Engineer: The target is a regulatory domain protein with this sequence: MPVVAEVKGNVDRAARKVFDRAIDVAGGLRKLVEHRNLTWLPSLAEAAYVVVMKEVGGMTAKAIAAELGITEATVRNITSSDPEEVRRYLSGELPDLSEHVAGGLAKLAFGQLREEGKI

The starting binder is this nanobody: QLQLVESGGGLVQAGGSLRLSCTASGSYVAMGWFRQGPGKEREFVAYIWAIGSNTYYADSVKGRFTISRDNAKNTLYLQMNSLKSEDTAVYYCAAATSIFGGSSVWGKGTRVTVSS

In silico complex, binder last:
């Protein structure tokens, strides 16, 4: 099995863990049923990969953008996101999640997994 | 064209140690080691990302082998301690040059023989 297959497998698994944890942070699977729209879910998936490639792989914004077929600006927006917007959602200050919180949510989820030794 | 050159193989007694080196001529995303023992299929040993300190090991070598790199020399290392006869193999350096593009490069290999 080539080394690229090992690396890809690890990145995919880590990104899925971040995505799943982010859903838990946002209130769990059932909470998704209560949202008016779910346009932020694709953005969350994108953010999960970006955060993993940055934090686990140490990759530059340029390299991440190339791997995912997205812009460097999008990568930088995700990596610079402030998790505080997630806390505002959890406190009730924001009624729904949006694309703007996807980066913060992914970063918060990654941080929790890292502290738990699960990533 | 990325090229990988391994070195450091040789004959060592069981319980001994060896350090393998692999020098890369260019950029990579991750590098690692694979091995092929007599009559066996090539198997994963360890890999490390080009940046940062995240490492991954096969269960059979955890605690005995340590992968590391020297970025100034663009060189990957495998420190092999507590060697066993089943570690006898040709050890191959490999690099991923892209993840989702699926690009990999292989070295020519370096032979390690562990005598009893």
């Amino acid at each position: 099995m080539p080394v690229v297959a090992e690396v890809k497998g690890n990145v995919d698994r880590a990104a899925r863990k971040v995505f799943d944890r982010a859903i838990d942070v946002a209130g769990g699977l059932r909470k998704l049923v209560e949202h008016r729209n779910l346009t932020w879910l694709p953005s969350l998936a994108e953010a999960a990969y970006v955060v993993v490639m940055k934090e686990v792989g140490g990759m530059t914004a340029k390299a991440i953008a190339a791997e995912l077929g997205i812009t460097e600006a999008t990568v930088r927006n995700i990596t610079s996101s402030d998790p505080e917007e997630v806390r505002r959602y959890l406190s009730g200050e924001l009624p729904d999640l949006s694309e703007h919180v996807a980066g913060g949510l992914a970063k918060l989820a990654f941080g929790q997994l890292r502290e738990e030794g699960k990533i | 064209q990325l090229q990988l050159v391994e070195s450091g193989g040789g004959l060592v007694q069981a319980g001994g140690s060896l350090r393998l080196s692999c020098t890369a001529s260019g950029s990579y995303v991750a590098m690692g080691w694979f091995r092929q023992g007599p009559g066996k299929e090539r198997e994963f040993v360890a890999y490390i990302w080009a940046i940062g300190s995240n490492t991954y090991y096969a269960d059979s070598v955890k605690g005995r082998f340590t992968i590391s790199r020297d970025n100034a020399k663009n060189t990957l290392y495998l420190q092999m301690n507590s060697l066993k006869s089943e570690d006898t193999a040709v050890y191959y350096c490999a690099a991923a040059t892209s993840i989702f593009g699926g690009s990999s490069v292989w070295g020519k290999g370096t032979r390690v023989t562990v005598s009893s």

Where do they meet?

Analyst: On a mostly helical patch, spanning target Met1 to Asp12 and parts of Tyr49 to Leu68, including a loop at Gly58 and Met59. Binder Tyr47, Trp49, Ile99 and Phe100 cover much of its nonpolar surface. Numbering is sequential along each chain, not by an antibody scheme. Structures and outcomes alike are computed, with each effect judged by a prediction model's interface score and nothing measured in a lab.

Engineer: The first trial changes binder tyrosine 56 to leucine, phenylalanine 100 to aspartate and glycine 102 to glutamate. What happens?

Analyst: Computed binding goes down sharply. Tyr56 lay against target Asn10, and Phe100 against Lys8, Tyr49, Met53 and Glu67. The variant has no reliable placement. Putting an acid near target Glu67 may hurt, but no mutation is isolated.

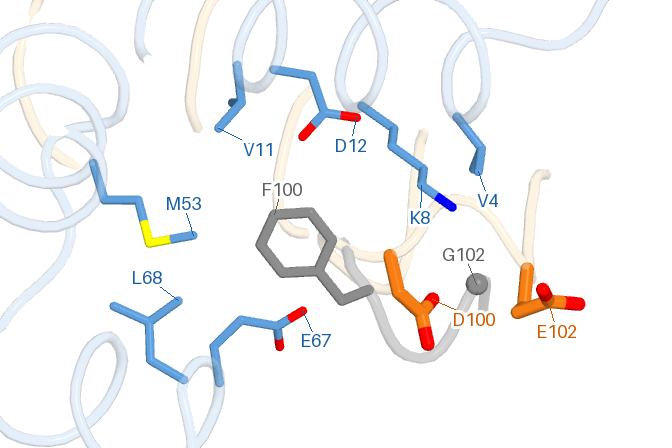
Phenylalanine 100 to aspartate and glycine 102 to glutamate, with old side chains gray, new ones orange and target residues, including Val4, Lys8 and Glu67, blue. Throughout, dashed lines are the polar contacts of just the one model drawn; the description keeps to bonds found in a majority of the models.

Engineer: What about tryptophan 49 to methionine, phenylalanine 100 to proline and serine 104 to aspartate?

Analyst: That is a predicted loss. Trp49 covered target Val7, Val11, Val56, Gly57 and Met59, while Ser104 hydrogen-bonded to the backbone of Val4. The new contacts are uncertain, though removing two aromatic side chains plausibly costs packing.

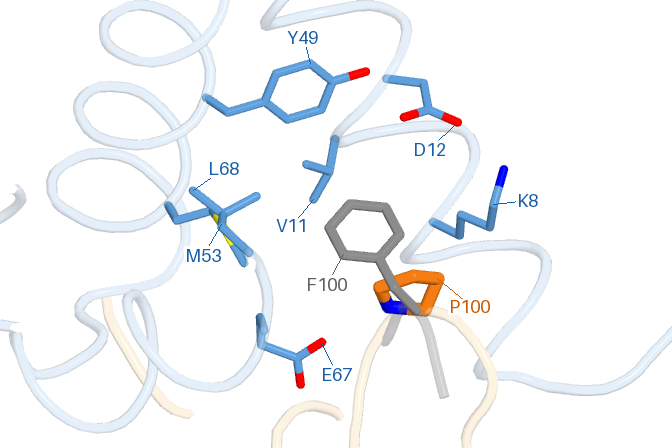
Phenylalanine 100 to proline, overlaid on the earlier pose, near target Lys8, Tyr49 and Met53.

Engineer: And tryptophan 49 to histidine alone?

Analyst: The modelled interface deteriorates badly, leaving no dependable pose. Histidine is probably too small and polar to cover the target's valines and Met59 as tryptophan does.

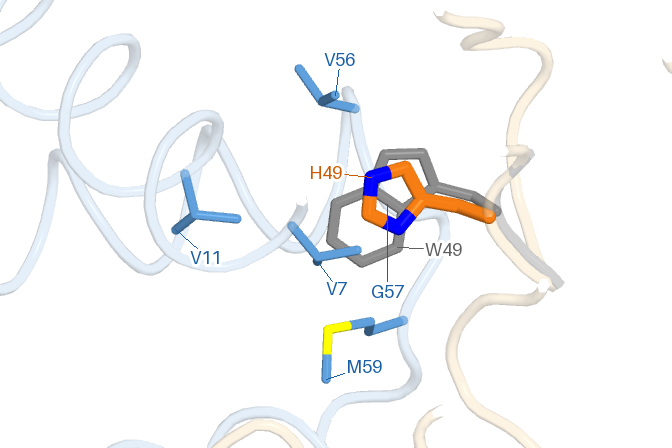
Tryptophan 49 to histidine, overlaid on the earlier pose, near target Val7, Val11 and Met59.

Engineer: How does isoleucine 99 to threonine fare?

Analyst: It is far inferior by the score. Ile99 sat among target Val7, Lys8, Met59 and Glu67, and the variant cannot be placed with confidence. A hydroxyl likely suits this greasy spot poorly.

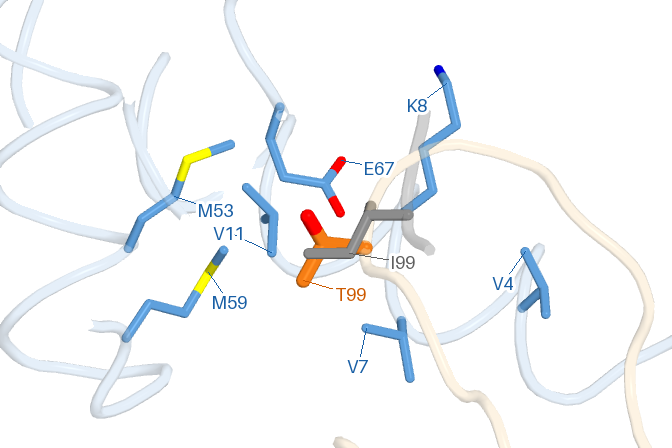
Isoleucine 99 to threonine beside target Val7, Lys8, Met59 and Glu67.

Engineer: What does isoleucine 51 to glutamine do?

Analyst: Computed binding goes up, and this becomes the working design. Both residues rest against Gly58 in the target's loop, so the contacts do not explain the gain.

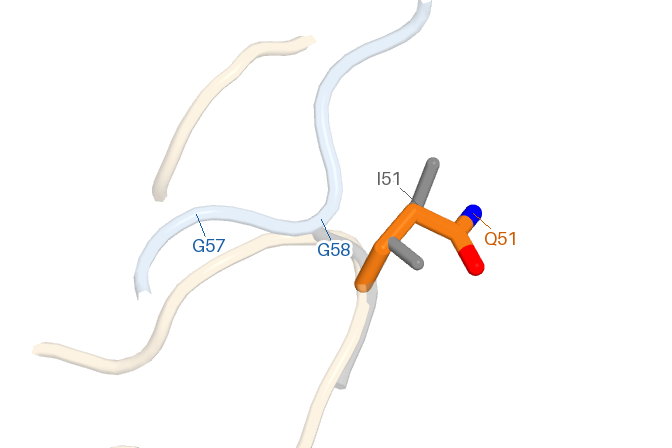
Isoleucine 51 to glutamine beside target Gly57 and Gly58.

Engineer: Next are tyrosine 47 to phenylalanine, alanine 94 to proline and serine 98 to lysine.

Analyst: The score holds about level, so the working design stays. Phe47 loses the hydrogen bond to target Asn10 but keeps a ring against Glu6 and Val7. Binder Tyr56 now bonds to Asn10, perhaps compensating. Pro94 meets target Val3 as alanine did, and position 98 remains peripheral.

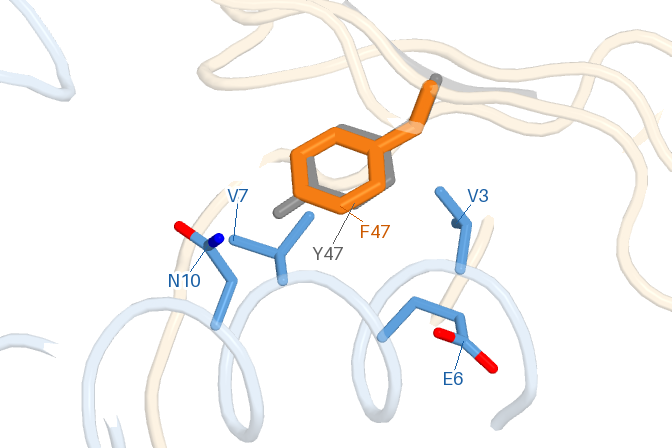
Tyrosine 47 to phenylalanine beside target Val3, Glu6, Val7 and Asn10.

Engineer: And tyrosine 47 to valine?

Analyst: A large predicted loss follows. Tyrosine pressed on target Val3, Glu6 and Val7 and bonded to Asn10, whereas valine only grazes that helix. Taken with the phenylalanine variant, this suggests the ring's reach matters more than its hydroxyl.

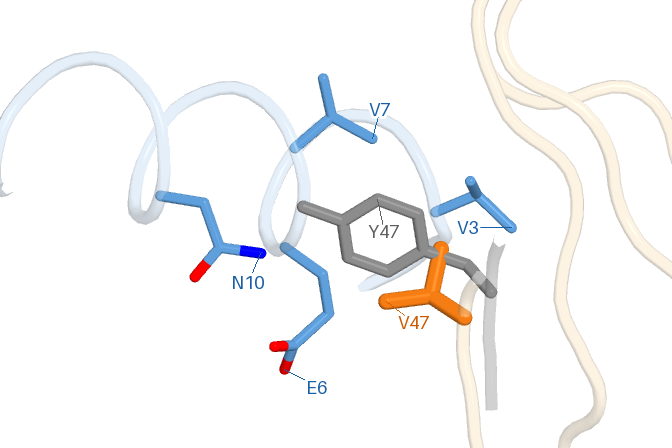
Tyrosine 47 to valine beside target Val3, Glu6, Val7 and Asn10.

Engineer: What comes of glycine 102 to asparagine?

Analyst: Computed binding is essentially unchanged, and the mutation is not kept. Either residue merely brushes target Val4, which may explain the tolerance.

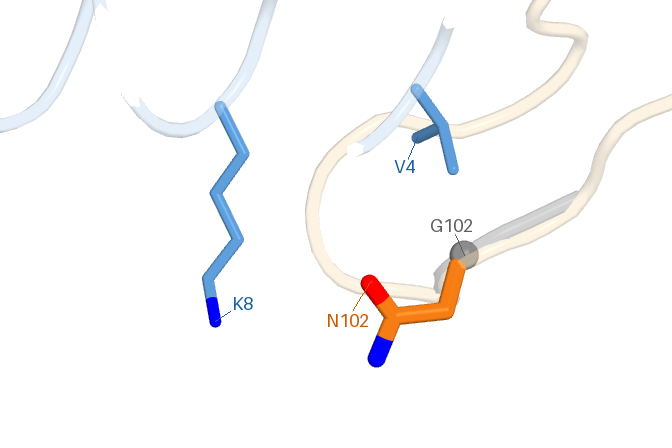
Glycine 102 to asparagine near target Val4 and Lys8.

Engineer: How about serine 104 to isoleucine?

Analyst: The modelled interface deteriorates. Isoleucine gains packing against target Pro2 and Val3 but gives up the hydrogen bond to Val4's backbone. The start of that helix seems to prefer a polar partner.

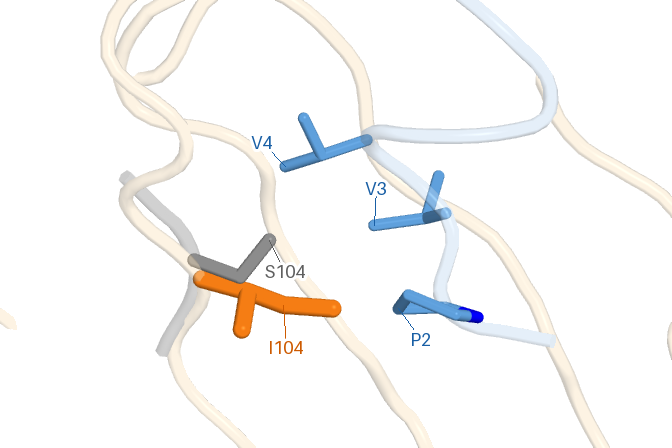
Serine 104 to isoleucine beside target Pro2, Val3 and Val4.

Engineer: Suppose a trial combines glutamine 51 to isoleucine, asparagine 54 to serine and glycine 102 to lysine.

Analyst: Computed binding goes down steeply. Ser54 keeps the bond to target Val56's backbone but loses asparagine's packing there, while positions 51 and 102 touch what they did before. Undoing the earlier gain at 51 probably contributes, though the effects cannot be separated.

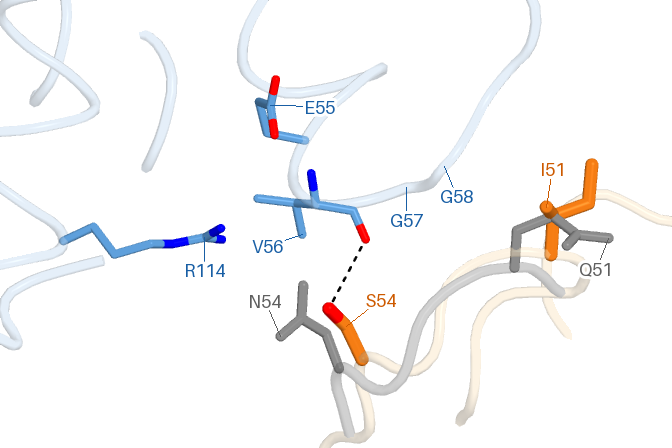
Glutamine 51 to isoleucine and asparagine 54 to serine near target Val56, Gly57 and Gly58.

Engineer: What about alanine 30 to tyrosine, tyrosine 56 to aspartate and phenylalanine 100 to leucine?

Analyst: That variant is much inferior by the score, with no trustworthy pose. It removes the rings lying on target Asn10 and around Tyr49 and Met53, and adds bulk where Ala30 skimmed target Val7. Any of these could be responsible.

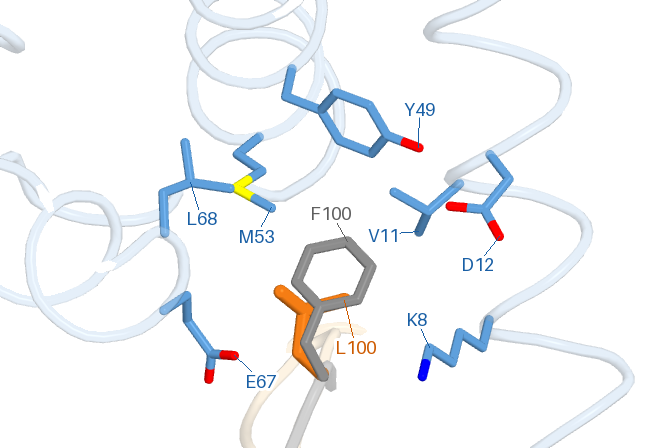
Phenylalanine 100 to leucine near target Lys8, Tyr49, Met53 and Leu68.

Engineer: And glycine 52 to serine?

Analyst: The modelled interface improves, and Ser52 joins the working design. Glycine had no lasting contact, while serine hydrogen-bonds to the backbones of target Val56 and Gly57, the latter through its own backbone. That anchoring apparently outweighs binder Asn54's lost packing on Val56.

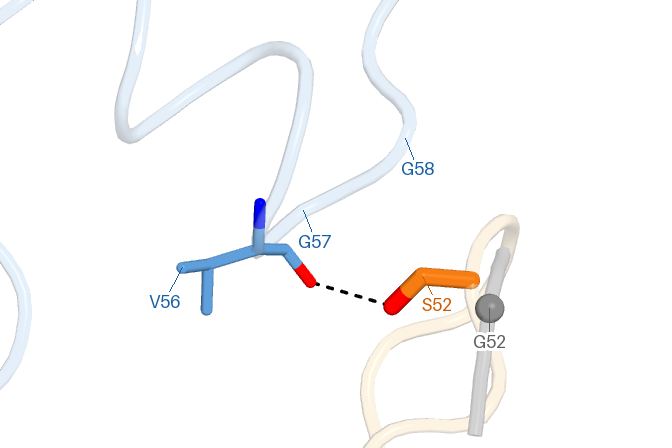
Glycine 52 to serine beside target Val56, Gly57 and Gly58.

Engineer: Now take glutamine 51 to lysine, serine 53 to arginine and isoleucine 99 to valine.

Analyst: They roughly tie with the working design and are not carried forward. Lys51 still meets target Gly58, and position 53 stays unengaged. Val99 retains target Val7, Met59 and Glu67, trading Lys8 for Val11. Valine resembles threonine in size, so polarity looks like the earlier problem at 99.

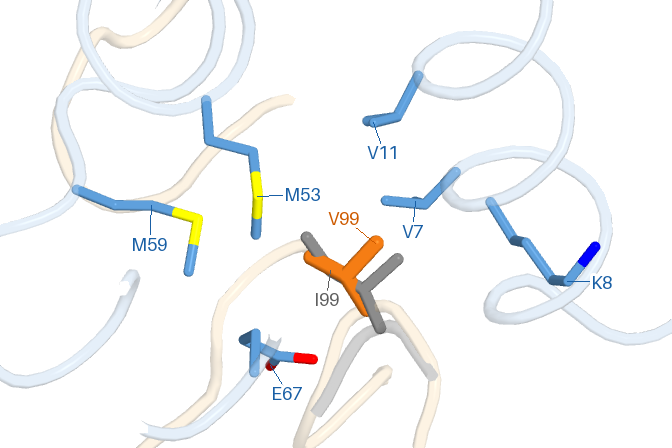
Isoleucine 99 to valine beside target Val7, Val11, Met59 and Glu67.

Engineer: What follows from serine 52 to glycine, glycine 101 to serine and glycine 102 to lysine?

Analyst: The predicted loss is large. The bonds from position 52 to target Val56 and Gly57 vanish, Ser101 only skims Val4, and Lys102 finds no steady partner. Losing Ser52 likely matters, although Lys102 also appeared in an earlier steep drop and may share the blame.

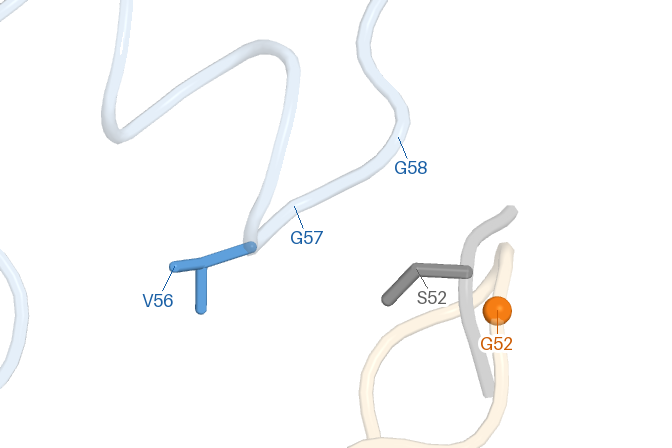
Serine 52 to glycine beside target Val56, Gly57 and Gly58.

Engineer: How do valine 29 to isoleucine, glycine 101 to arginine and serine 104 to glutamate fare?

Analyst: Together they are superior by the score, and all enter the working design. Ile29 newly reaches target Met59, and Arg101 forms a salt bridge with Glu67, which glycine hardly touched. Glu104 lies along target Met1, Val3 and Val4, bonding to Val3's backbone as well as Val4's. A carboxylate generally suits the free amide groups at a helix's start, but no single mutation can take the credit.

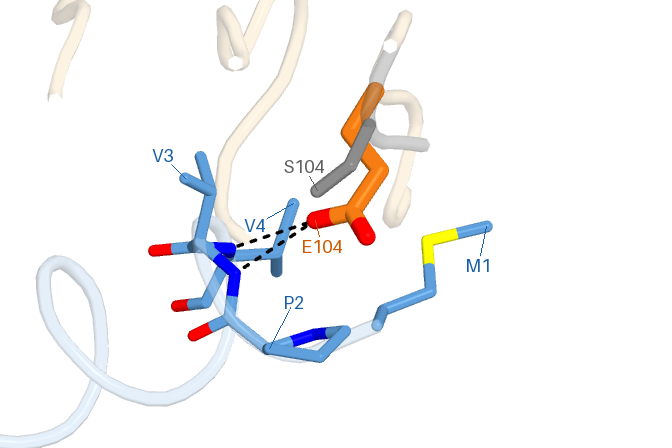
Serine 104 to glutamate beside target Met1, Pro2, Val3 and Val4.

Engineer: And serine 98 to arginine, arginine 101 to tyrosine and glycine 102 to alanine?

Analyst: Computed binding hardly moves, so the working design stands. Arg98 replaces serine's hydrogen bond to target Glu67 with a salt bridge and bonds to Ala66's backbone. Position 101 now just leans on Glu67, and Ala102 has no stable contact. Relocating the salt bridge may be an even trade.

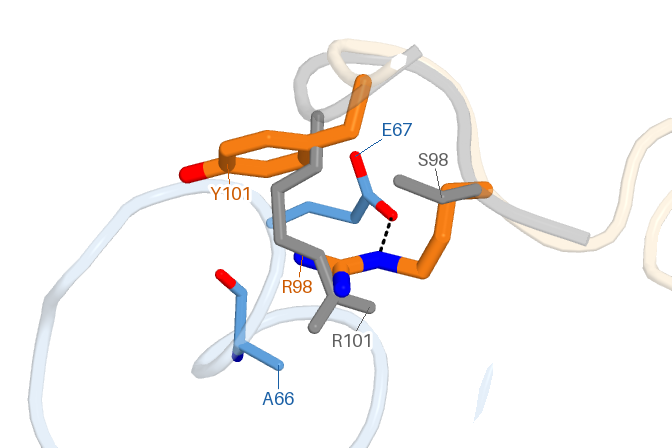
Serine 98 to arginine and arginine 101 to tyrosine beside target Ala66 and Glu67.

Engineer: What does glutamine 51 to lysine do alone?

Analyst: It is about equal by the score, and Gln51 stays. Both touch target Gly58. Since isoleucine fared worse, a long polar side chain may be what suits this position.

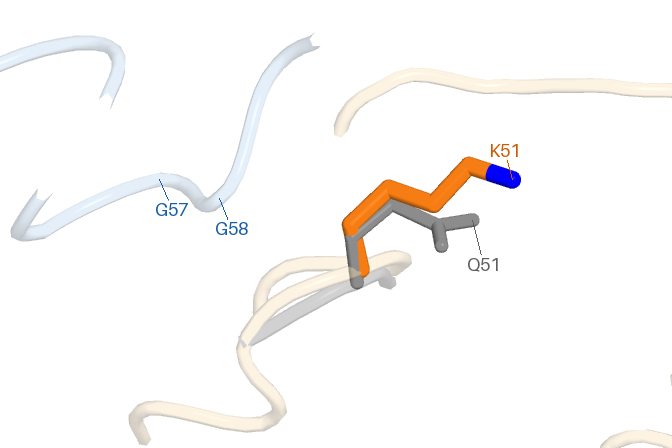
Glutamine 51 to lysine beside target Gly57 and Gly58.

Engineer: Which design is best overall?

Analyst: The one carrying Ile29, Gln51, Ser52, Arg101 and Glu104. It is far superior to the start by the score, and its interface is confidently predicted. Its sequence is: QLQLVESGGGLVQAGGSLRLSCTASGSYIAMGWFRQGPGKEREFVAYIWAQSSNTYYADSVKGRFTISRDNAKNTLYLQMNSLKSEDTAVYYCAAATSIFRGSEVWGKGTRVTVSS

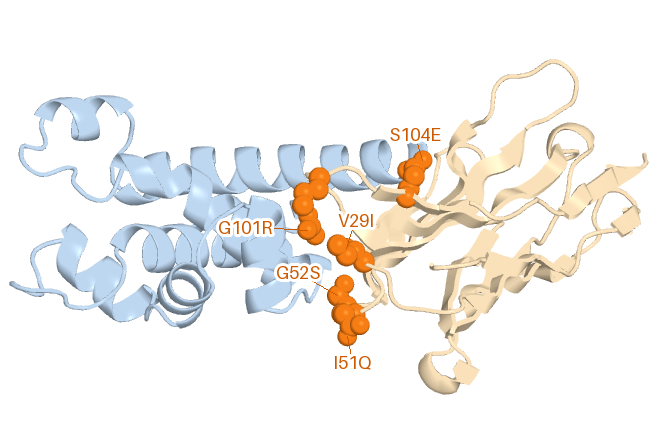
The whole final complex, with the target pale blue, the binder pale orange and side chains that differ from the start as orange spheres.

Engineer: So what does this target want from a binder?

Analyst: The predictions favor a nonpolar core: an aromatic ring at binder position 47 against target Glu6 and Val7, tryptophan at 49 over Val7, Val11 and Met59, and isoleucine or valine at 99. Phenylalanine at 100 also looks important, though it is only ever replaced alongside other mutations.

Around that core, they favor a long polar residue at 51 and serine at 52 to grip the target's backbone at Val56 and Gly57. Isoleucine at 29, arginine at 101 and glutamate at 104 are favored as a set, and the positive charge facing target Glu67 can apparently come from 98 instead. They argue against shrinking the rings at 47 and 49, making 99 polar, or trading the hydrogen bonding at 104 for nonpolar packing.